# Mutating a minibinder against a glutaredoxin-like protein

Our target is a glutaredoxin-like protein from leotiomyceta: MFPTAICLAAVRVTLFTRANCGLCDTAKHTVTQLHTRRPFDYAELDIQLPSNKPWKDVYDFDVPVLHVQSVQADASLSDPKKLFHRWTEQEMETLIDQMEKQ

We start from this minibinder: HLSIAEQLAIRFAKLEEKMKKVFPEKDVKYFKERFEALIKEIDKLLKEGNYKEAEKLIRLFYRAESNQLKSVNQ

Computed backbone of the complex, before any changes:
Amino acid sequence: MFPTAICLAAVRVTLFTRANCGLCDTAKHTVTQLHTRRPFDYAELDIQLPSNKPWKDVYDFDVPVLHVQSVQADASLSDPKKLFHRWTEQEMETLIDQMEKQ
Amino acid sequence: HLSIAEQLAIRFAKLEEKMKKVFPEKDVKYFKERFEALIKEIDKLLKEGNYKEAEKLIRLFYRAESNQLKSVNQ
Repeated sequence: MFPTAICLAAVRVTLFTRANCGLCDTAKHTVTQLHTRRPFDYAELDIQLPSNKPWKDVYDFDVPVLHVQSVQADASLSDPKKLFHRWTEQEMETLIDQMEKQ
Repeated sequence: HLSIAEQLAIRFAKLEEKMKKVFPEKDVKYFKERFEALIKEIDKLLKEGNYKEAEKLIRLFYRAESNQLKSVNQ
């Protein structure tokens, strides 16, 4: 049996943020609290960085935004389930549960 | 008869009042500035006859408004 020393998370969670954003601070707290007790691959994306201009064009009016995606067999990401502006740990868990079953 | 820009401004004013009830003041200010800039650009494009680009920005307005309304009505 193949050793599983590399354990890829089944779910990718991406938080789209900006600086000087109270809603983003609250969202970061919610996500990181859940991350202490649920495994998922987690990344933050600051839409104000020049390299993230395409995401700024999409989400400038929506940040914070959360993407929850399954990691597919070819390592690609599914279409995201999305949360906008504010959400609870329970809402995140619901989406994560859904993506784990894909 | 209200212009499209005036109609969008009225829609945003209603949304802003809801935002003020549940969002931090600095975030309301940020969104207000962003939406007002969007409405001005829509108005400019309409006055220039650039209806294709104006339509794209009007769709962006409604999408952003919808996401905001879902959040403020929780």

None of these binders has been made or assayed, so all structures and outcomes are computed predictions.

Trial 1. We begin with p.Asn67Met in helix 3 of the binder, where the asparagine hydrogen-bonds to target Asp62 and rests against target Phe84. In silico, the mutant is about level with the parent, our best design so far, which therefore stays. Methionine keeps the Phe84 contact and gives up the hydrogen bond, suggesting that this bond is dispensable.

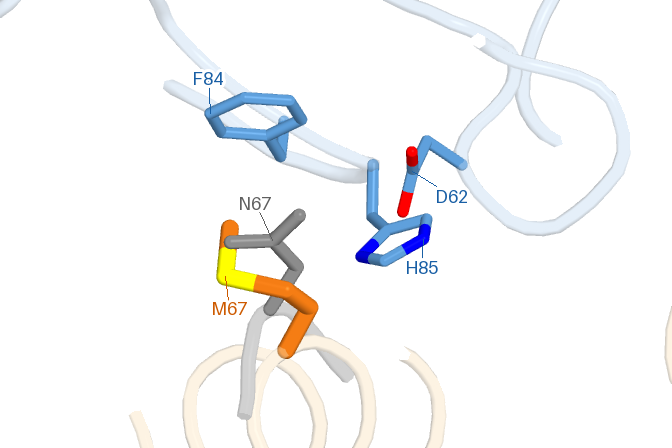
Here is p.Asn67Met, with the old side chain gray, the new one orange, and target Asp62, Phe84 and His85 blue. In every panel, a dashed line is a polar contact in that particular model; the discussion ignores those that don't recur across predictions.

Trial 2. In helix 2, p.Arg34Glu replaces an arginine that forms a salt bridge with target Asp60, touches target Phe61 and lies near target Lys56. The mutant underperforms badly in silico. It has no reliable placement on the target, plausibly because the glutamate and Asp60 would repel each other.

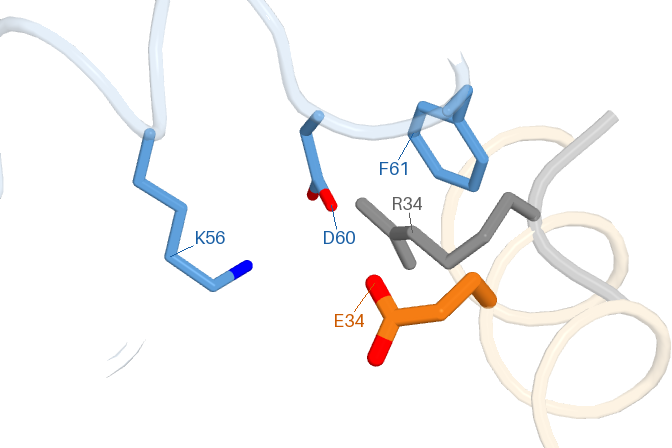
We see p.Arg34Glu with target Lys56, Asp60 and Phe61.

Trial 3. Near the end of helix 3, p.Ser71Asp changes a serine that touches target His85 and hydrogen-bonds to target Arg86 through both backbone and side chain. This underperforms the parent by a wide margin in silico. Aspartate trades those bonds for a salt bridge to Arg86, while binder Pro24, Lys26 and Phe31 lose contacts. Perhaps the new pairing pulls the rest of the interface out of alignment.

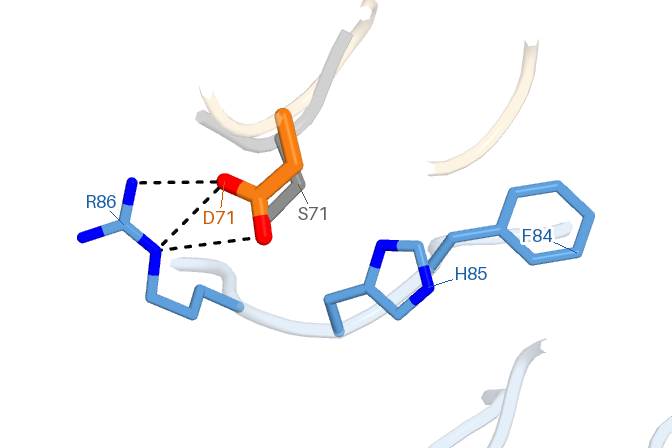
This view shows p.Ser71Asp with target Phe84, His85 and Arg86.

Trial 4. Now consider p.Tyr30Arg in helix 2. The tyrosine lies against target Arg18 and hydrogen-bonds to the backbone and side chain of target Asp60. In silico, arginine greatly underperforms, and no dependable complex emerges. It probably cannot reproduce the geometry of the ring and hydroxyl, and it brings a positive charge toward Arg18.

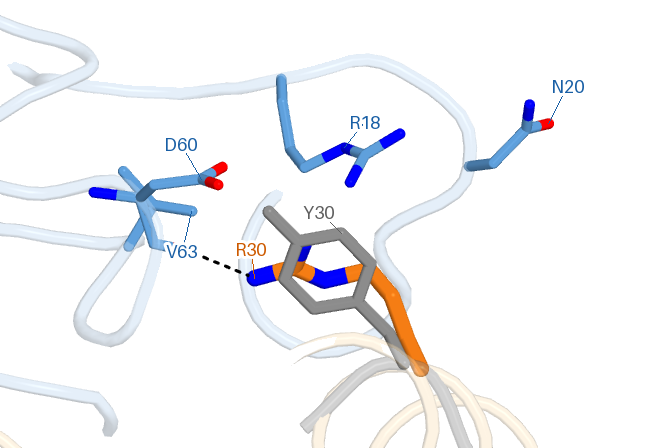
Target Arg18, Asn20, Asp60 and Val63 appear with p.Tyr30Arg.

Trial 5. With p.Ala64Leu, we enlarge a helix 3 residue that sits against target Phe61. The result strongly underperforms in silico. Leucine still touches the ring, but binder Leu60 no longer does, and binder Arg63 loses its hydrogen bond to the backbone of target Val58. The extra bulk seems to crowd the space around Phe61.

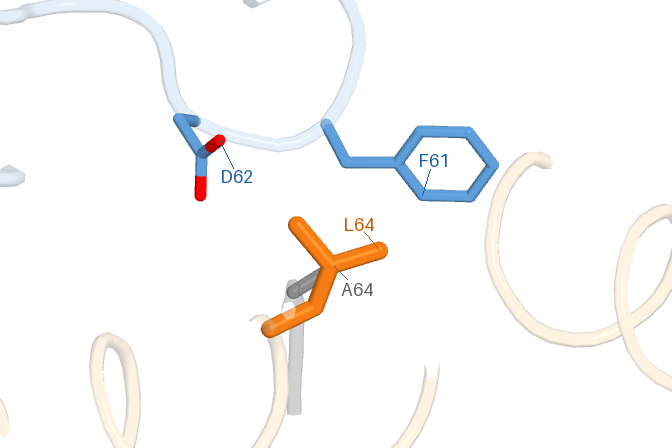
Here is p.Ala64Leu beside target Phe61 and Asp62.

Trial 6. The mutation p.Asn67Arg returns us to the asparagine that bonds to target Asp62 and touches target Phe84. It outperforms the parent in silico and is carried forward. Arginine stays against Phe84 and forms a salt bridge with Asp62, although it approaches the positive target Lys82 and binder Arg63 loses its own bridge to Asp62. Since methionine makes little difference here, the charge is the likely advantage.

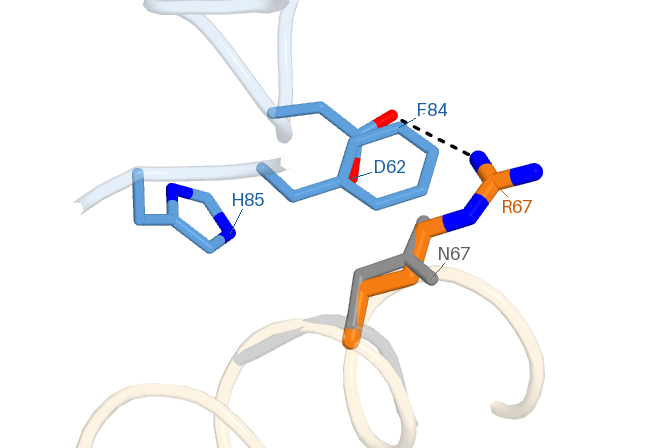
We see p.Asn67Arg with target Asp62, Phe84 and His85.

Trial 7. Next, p.Arg34Pro and p.Ser71Asp come together. Binder Arg34 pairs with target Asp60 and touches Phe61, while binder Ser71 meets target His85 and bonds through its backbone to Arg86. In silico the pair underperforms severely, leaving no trustworthy arrangement to inspect. Proline removes the charge and may distort helix 2, but the aspartate is already harmful alone, so we cannot apportion the loss.

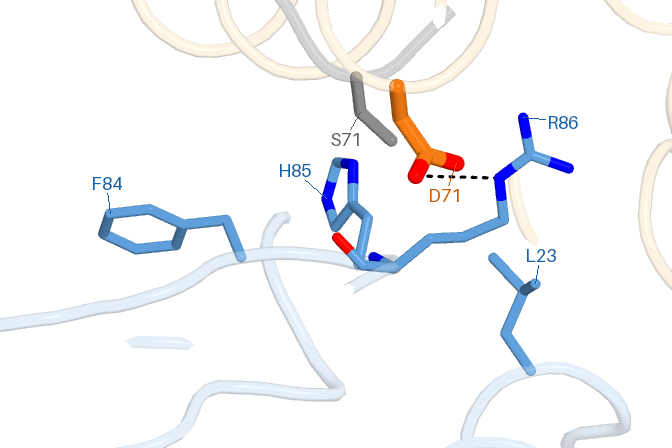
This view shows p.Ser71Asp with target Leu23, Phe84, His85 and Arg86.

Trial 8. What about p.Arg34Met, a long, neutral replacement for the arginine beside target Asp60 and Phe61? It underperforms heavily in silico. Methionine touches both residues but cannot make the salt bridge, and binder Phe23 and Phe31 lose contacts too. Filling the space appears insufficient without a positive charge.

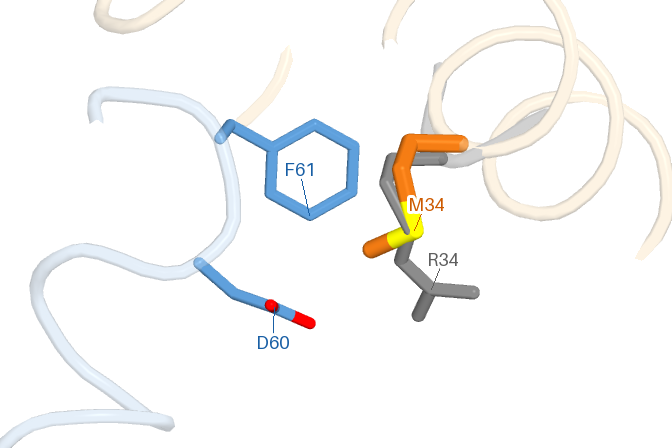
Target Asp60 and Phe61 accompany p.Arg34Met.

Trial 9. In the loop after helix 1, p.Phe23Ile replaces a ring that contacts target Leu23, His85 and Arg86. Isoleucine outperforms in silico, giving us a new parent. It touches only target Leu23. Elsewhere, binder Ser71 regains a side-chain hydrogen bond to target Arg86, and binder Gln68 loses its bond to the backbone of target Phe61. A smaller residue may let its neighbors settle, but the contacts offer no clear explanation.

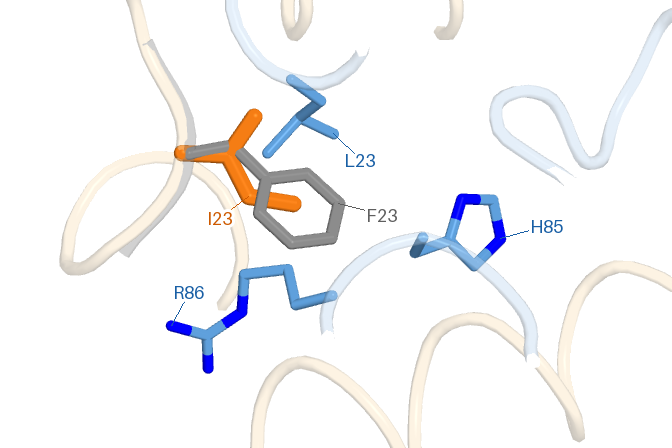
Here is p.Phe23Ile with target Leu23, His85 and Arg86.

Trial 10. With p.Tyr30Glu, an acid replaces the tyrosine that leans on target Arg18 and bonds to target Asp60. The mutant underperforms sharply in silico, and its position on the target is uncertain. Repulsion from Asp60 may contribute, but since both charges fare poorly here, the missing ring and hydroxyl are the simpler explanation.

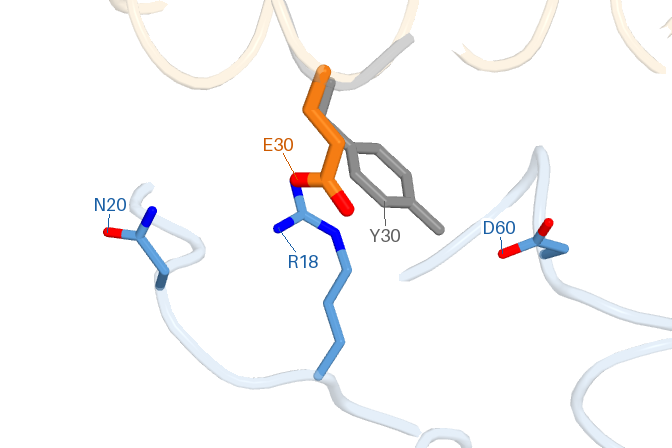
The p.Tyr30Glu variant is laid onto the parent's pose, with target Arg18, Asn20 and Asp60.

Trial 11. Now we have p.Arg34Lys with p.Gln68Leu. The arginine bridges to target Asp60 and touches Phe61, and the glutamine, in helix 3, rests on target His85. Together they outperform the parent in silico, and both mutations are kept. Lysine preserves the salt bridge and the Phe61 contact despite lying near target Lys56, while leucine offers His85 a nonpolar surface. Either change, or both, could account for the gain.

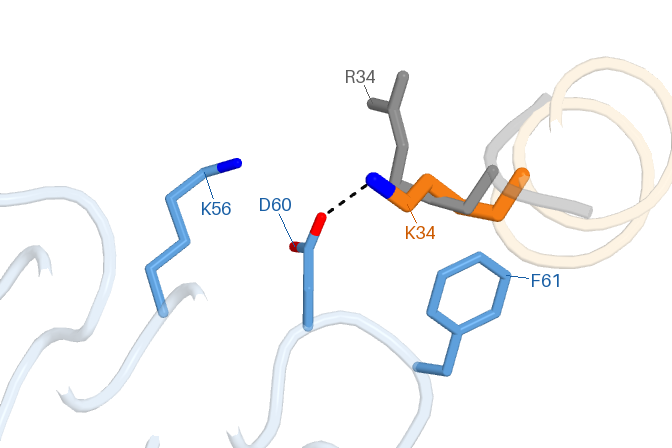
We see p.Arg34Lys with target Lys56, Asp60 and Phe61.

Trial 12. Early in helix 2, p.Lys26Met changes a lysine lying against target Asn20 and Cys21. In silico there is little to choose between them, so the lysine stays. Methionine touches target Asn20 and Gly22, which suggests that a long side chain serves here with or without a charge.

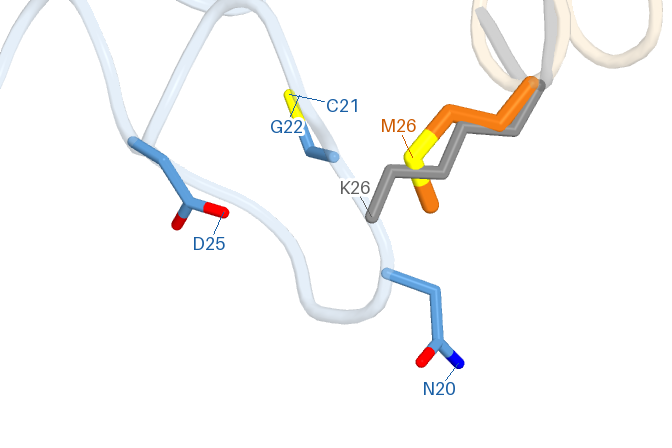
This view shows p.Lys26Met with target Asn20, Cys21, Gly22 and Asp25.

Trial 13. The mutations p.Pro24Ala and p.Asp27Pro arrive together. The loop proline touches target Gly22 and Leu23. The helix 2 aspartate hydrogen-bonds to their backbone, contacts target Cys21 and forms a salt bridge with target Arg18. This variant greatly underperforms in silico and yields no convincing complex. Proline cannot supply the aspartate's polar bonds, and either mutation might reshape the turn into helix 2, but their effects are not separated.

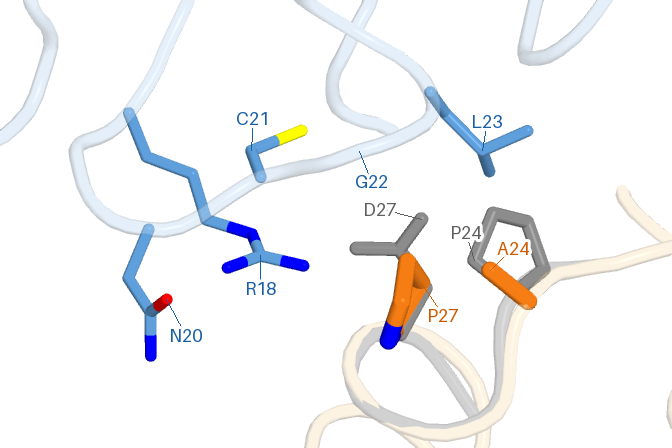
The variant with p.Pro24Ala and p.Asp27Pro is laid onto the parent's pose, beside target Arg18, Cys21, Gly22 and Leu23.

Trial 14. In helix 3, p.Arg63Pro removes an arginine that, in the current parent, again forms a salt bridge with target Asp62. The mutant roughly matches the parent in silico and is not adopted. Proline makes no lasting contact with the target. The bridge may be expendable because binder Arg67 also pairs with Asp62, though that does not explain why the helix tolerates proline.

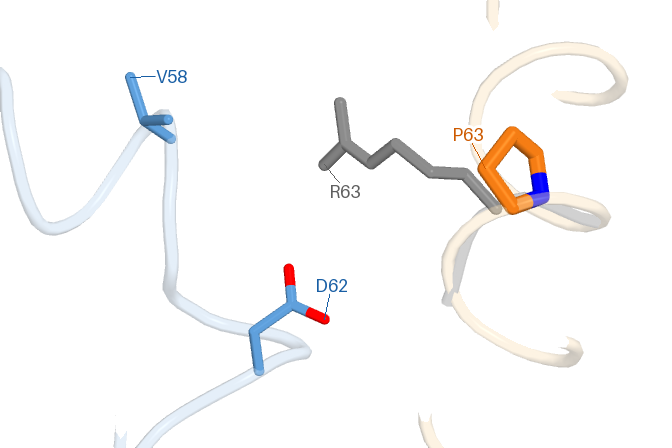
Target Val58 and Asp62 appear with p.Arg63Pro.

Trial 15. Take p.Asp27Leu, at the aspartate that engages target Arg18 and the backbone of target Gly22 and Leu23. In silico, it underperforms by a large margin, with no well-defined binding geometry. Leucine has a similar branched shape but no charge and no side-chain hydrogen-bond acceptor, so the carboxylate is probably what matters.

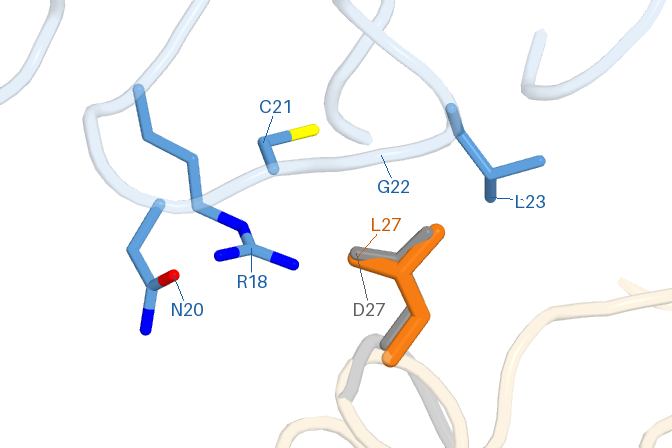
The p.Asp27Leu variant is superimposed on the parent's pose, with target Arg18, Cys21, Gly22 and Leu23.

Trial 16. With p.Asp27Glu, we lengthen that same side chain facing target Arg18, Gly22 and Leu23. The two designs perform about equally in silico, and aspartate stays. Glutamate retains the Arg18 salt bridge and the Gly22 backbone bond, although the Leu23 bond and some contacts from the binder's loop disappear. This supports the idea that the acid matters more than its exact reach.

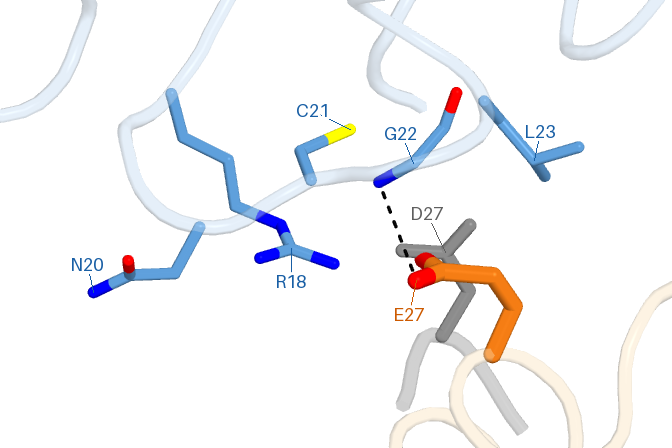
Here is p.Asp27Glu with target Arg18, Cys21, Gly22 and Leu23.

Trial 17. Back in helix 3, p.Leu68Tyr replaces the leucine resting on target His85. Tyrosine strongly underperforms in silico. It keeps that contact and adds a hydrogen bond to the backbone of target Phe61, but binder Lys26, Tyr30 and Phe31 all lose interactions. The larger ring may be nudging helix 2 out of place.

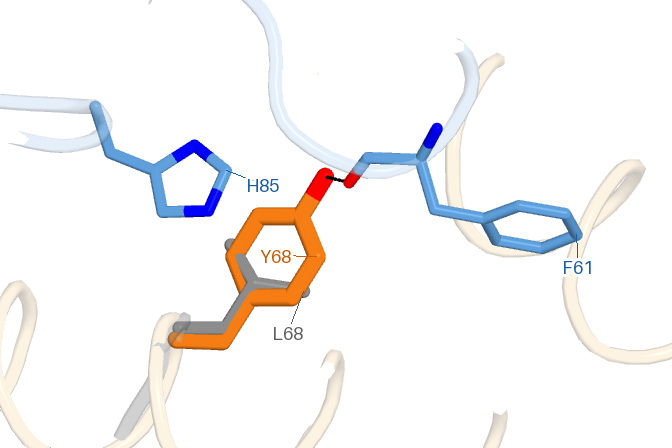
We see p.Leu68Tyr with target Phe61 and His85.

Trial 18. The mutation p.Leu68Ser puts a small polar residue where leucine meets target His85. It underperforms in silico, though less severely than tyrosine. Serine hydrogen-bonds to His85 instead of packing against it, and the bond apparently does not repay the lost nonpolar contact.

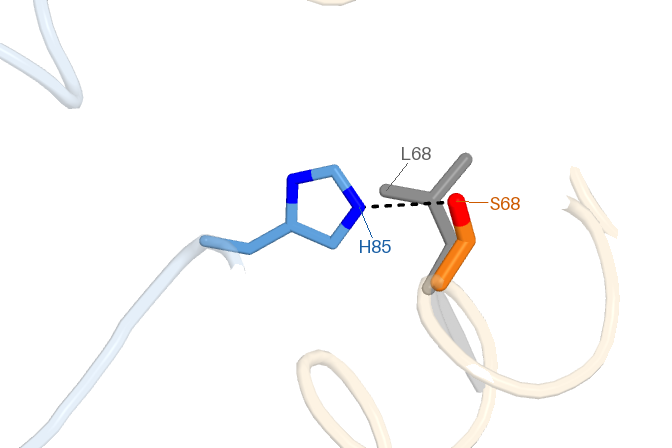
This view shows p.Leu68Ser beside target His85.

Trial 19. In helix 1, p.Val22Asp changes a valine that touches target Arg86. The result in silico is essentially a tie, and the parent stands. Aspartate forms a salt bridge with Arg86, whose benefit may be offset by lost packing and the cost of drawing the charges out of water.

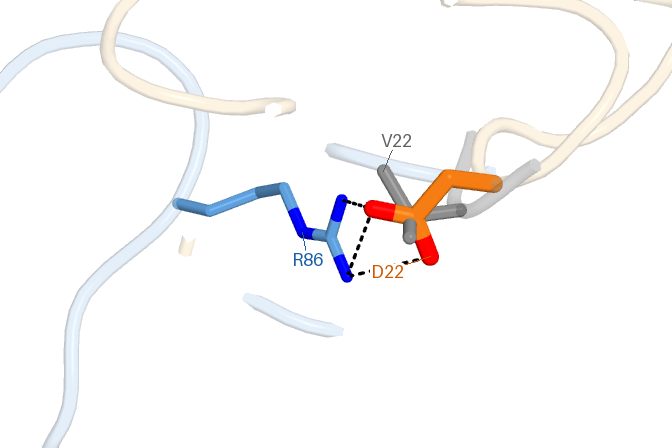
Target Arg86 appears with p.Val22Asp.

The best design overall carries p.Phe23Ile, p.Arg34Lys, p.Asn67Arg and p.Gln68Leu. It far outperforms the starting design in silico, and its interface is predicted with confidence. Here is its sequence: HLSIAEQLAIRFAKLEEKMKKVIPEKDVKYFKEKFEALIKEIDKLLKEGNYKEAEKLIRLFYRAESRLLKSVNQ

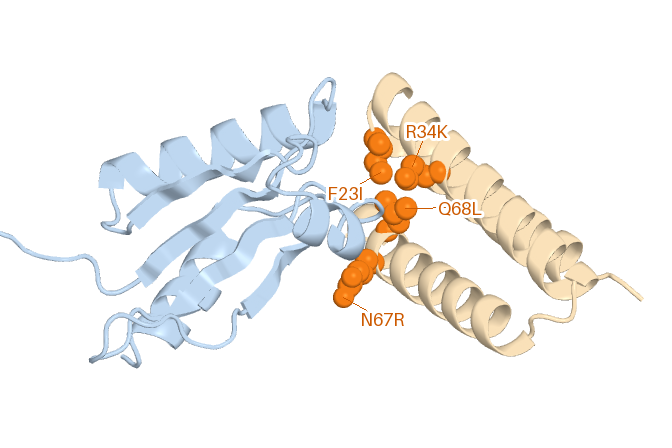
The whole final complex shows the target in pale blue and the binder in pale orange, with side chains that differ from the start as orange spheres.

So what does this target want from a binder? On helix 2, the predictions favor an acid at position 27, facing target Arg18 and the backbone around target Gly22. They favor tyrosine over either charged replacement at position 30, and a positive residue at position 34 to pair with target Asp60. Target Phe61 sits among binder Phe35, Leu38, Leu60 and Ala64. Of those, only Ala64 is varied here, and it appears to need to stay small.

On helix 3, the predictions also favor arginine at 67, reaching target Asp62 and Phe84, leucine over tyrosine or serine at 68, against target His85, and serine over aspartate at 71, beside target Arg86. In the binder's loop, they prefer isoleucine to phenylalanine at 23. Binder positions 22, 26 and 63 look more forgiving, though each sees only one substitution.

For predicted binding, then, avoid removing the charge at binder position 27 or 34, putting a charge at 30, or crowding 64 and 68. And judge any new bond by the whole interface, because aspartate at 71 and tyrosine at 68 both make attractive local interactions while contacts elsewhere fall away.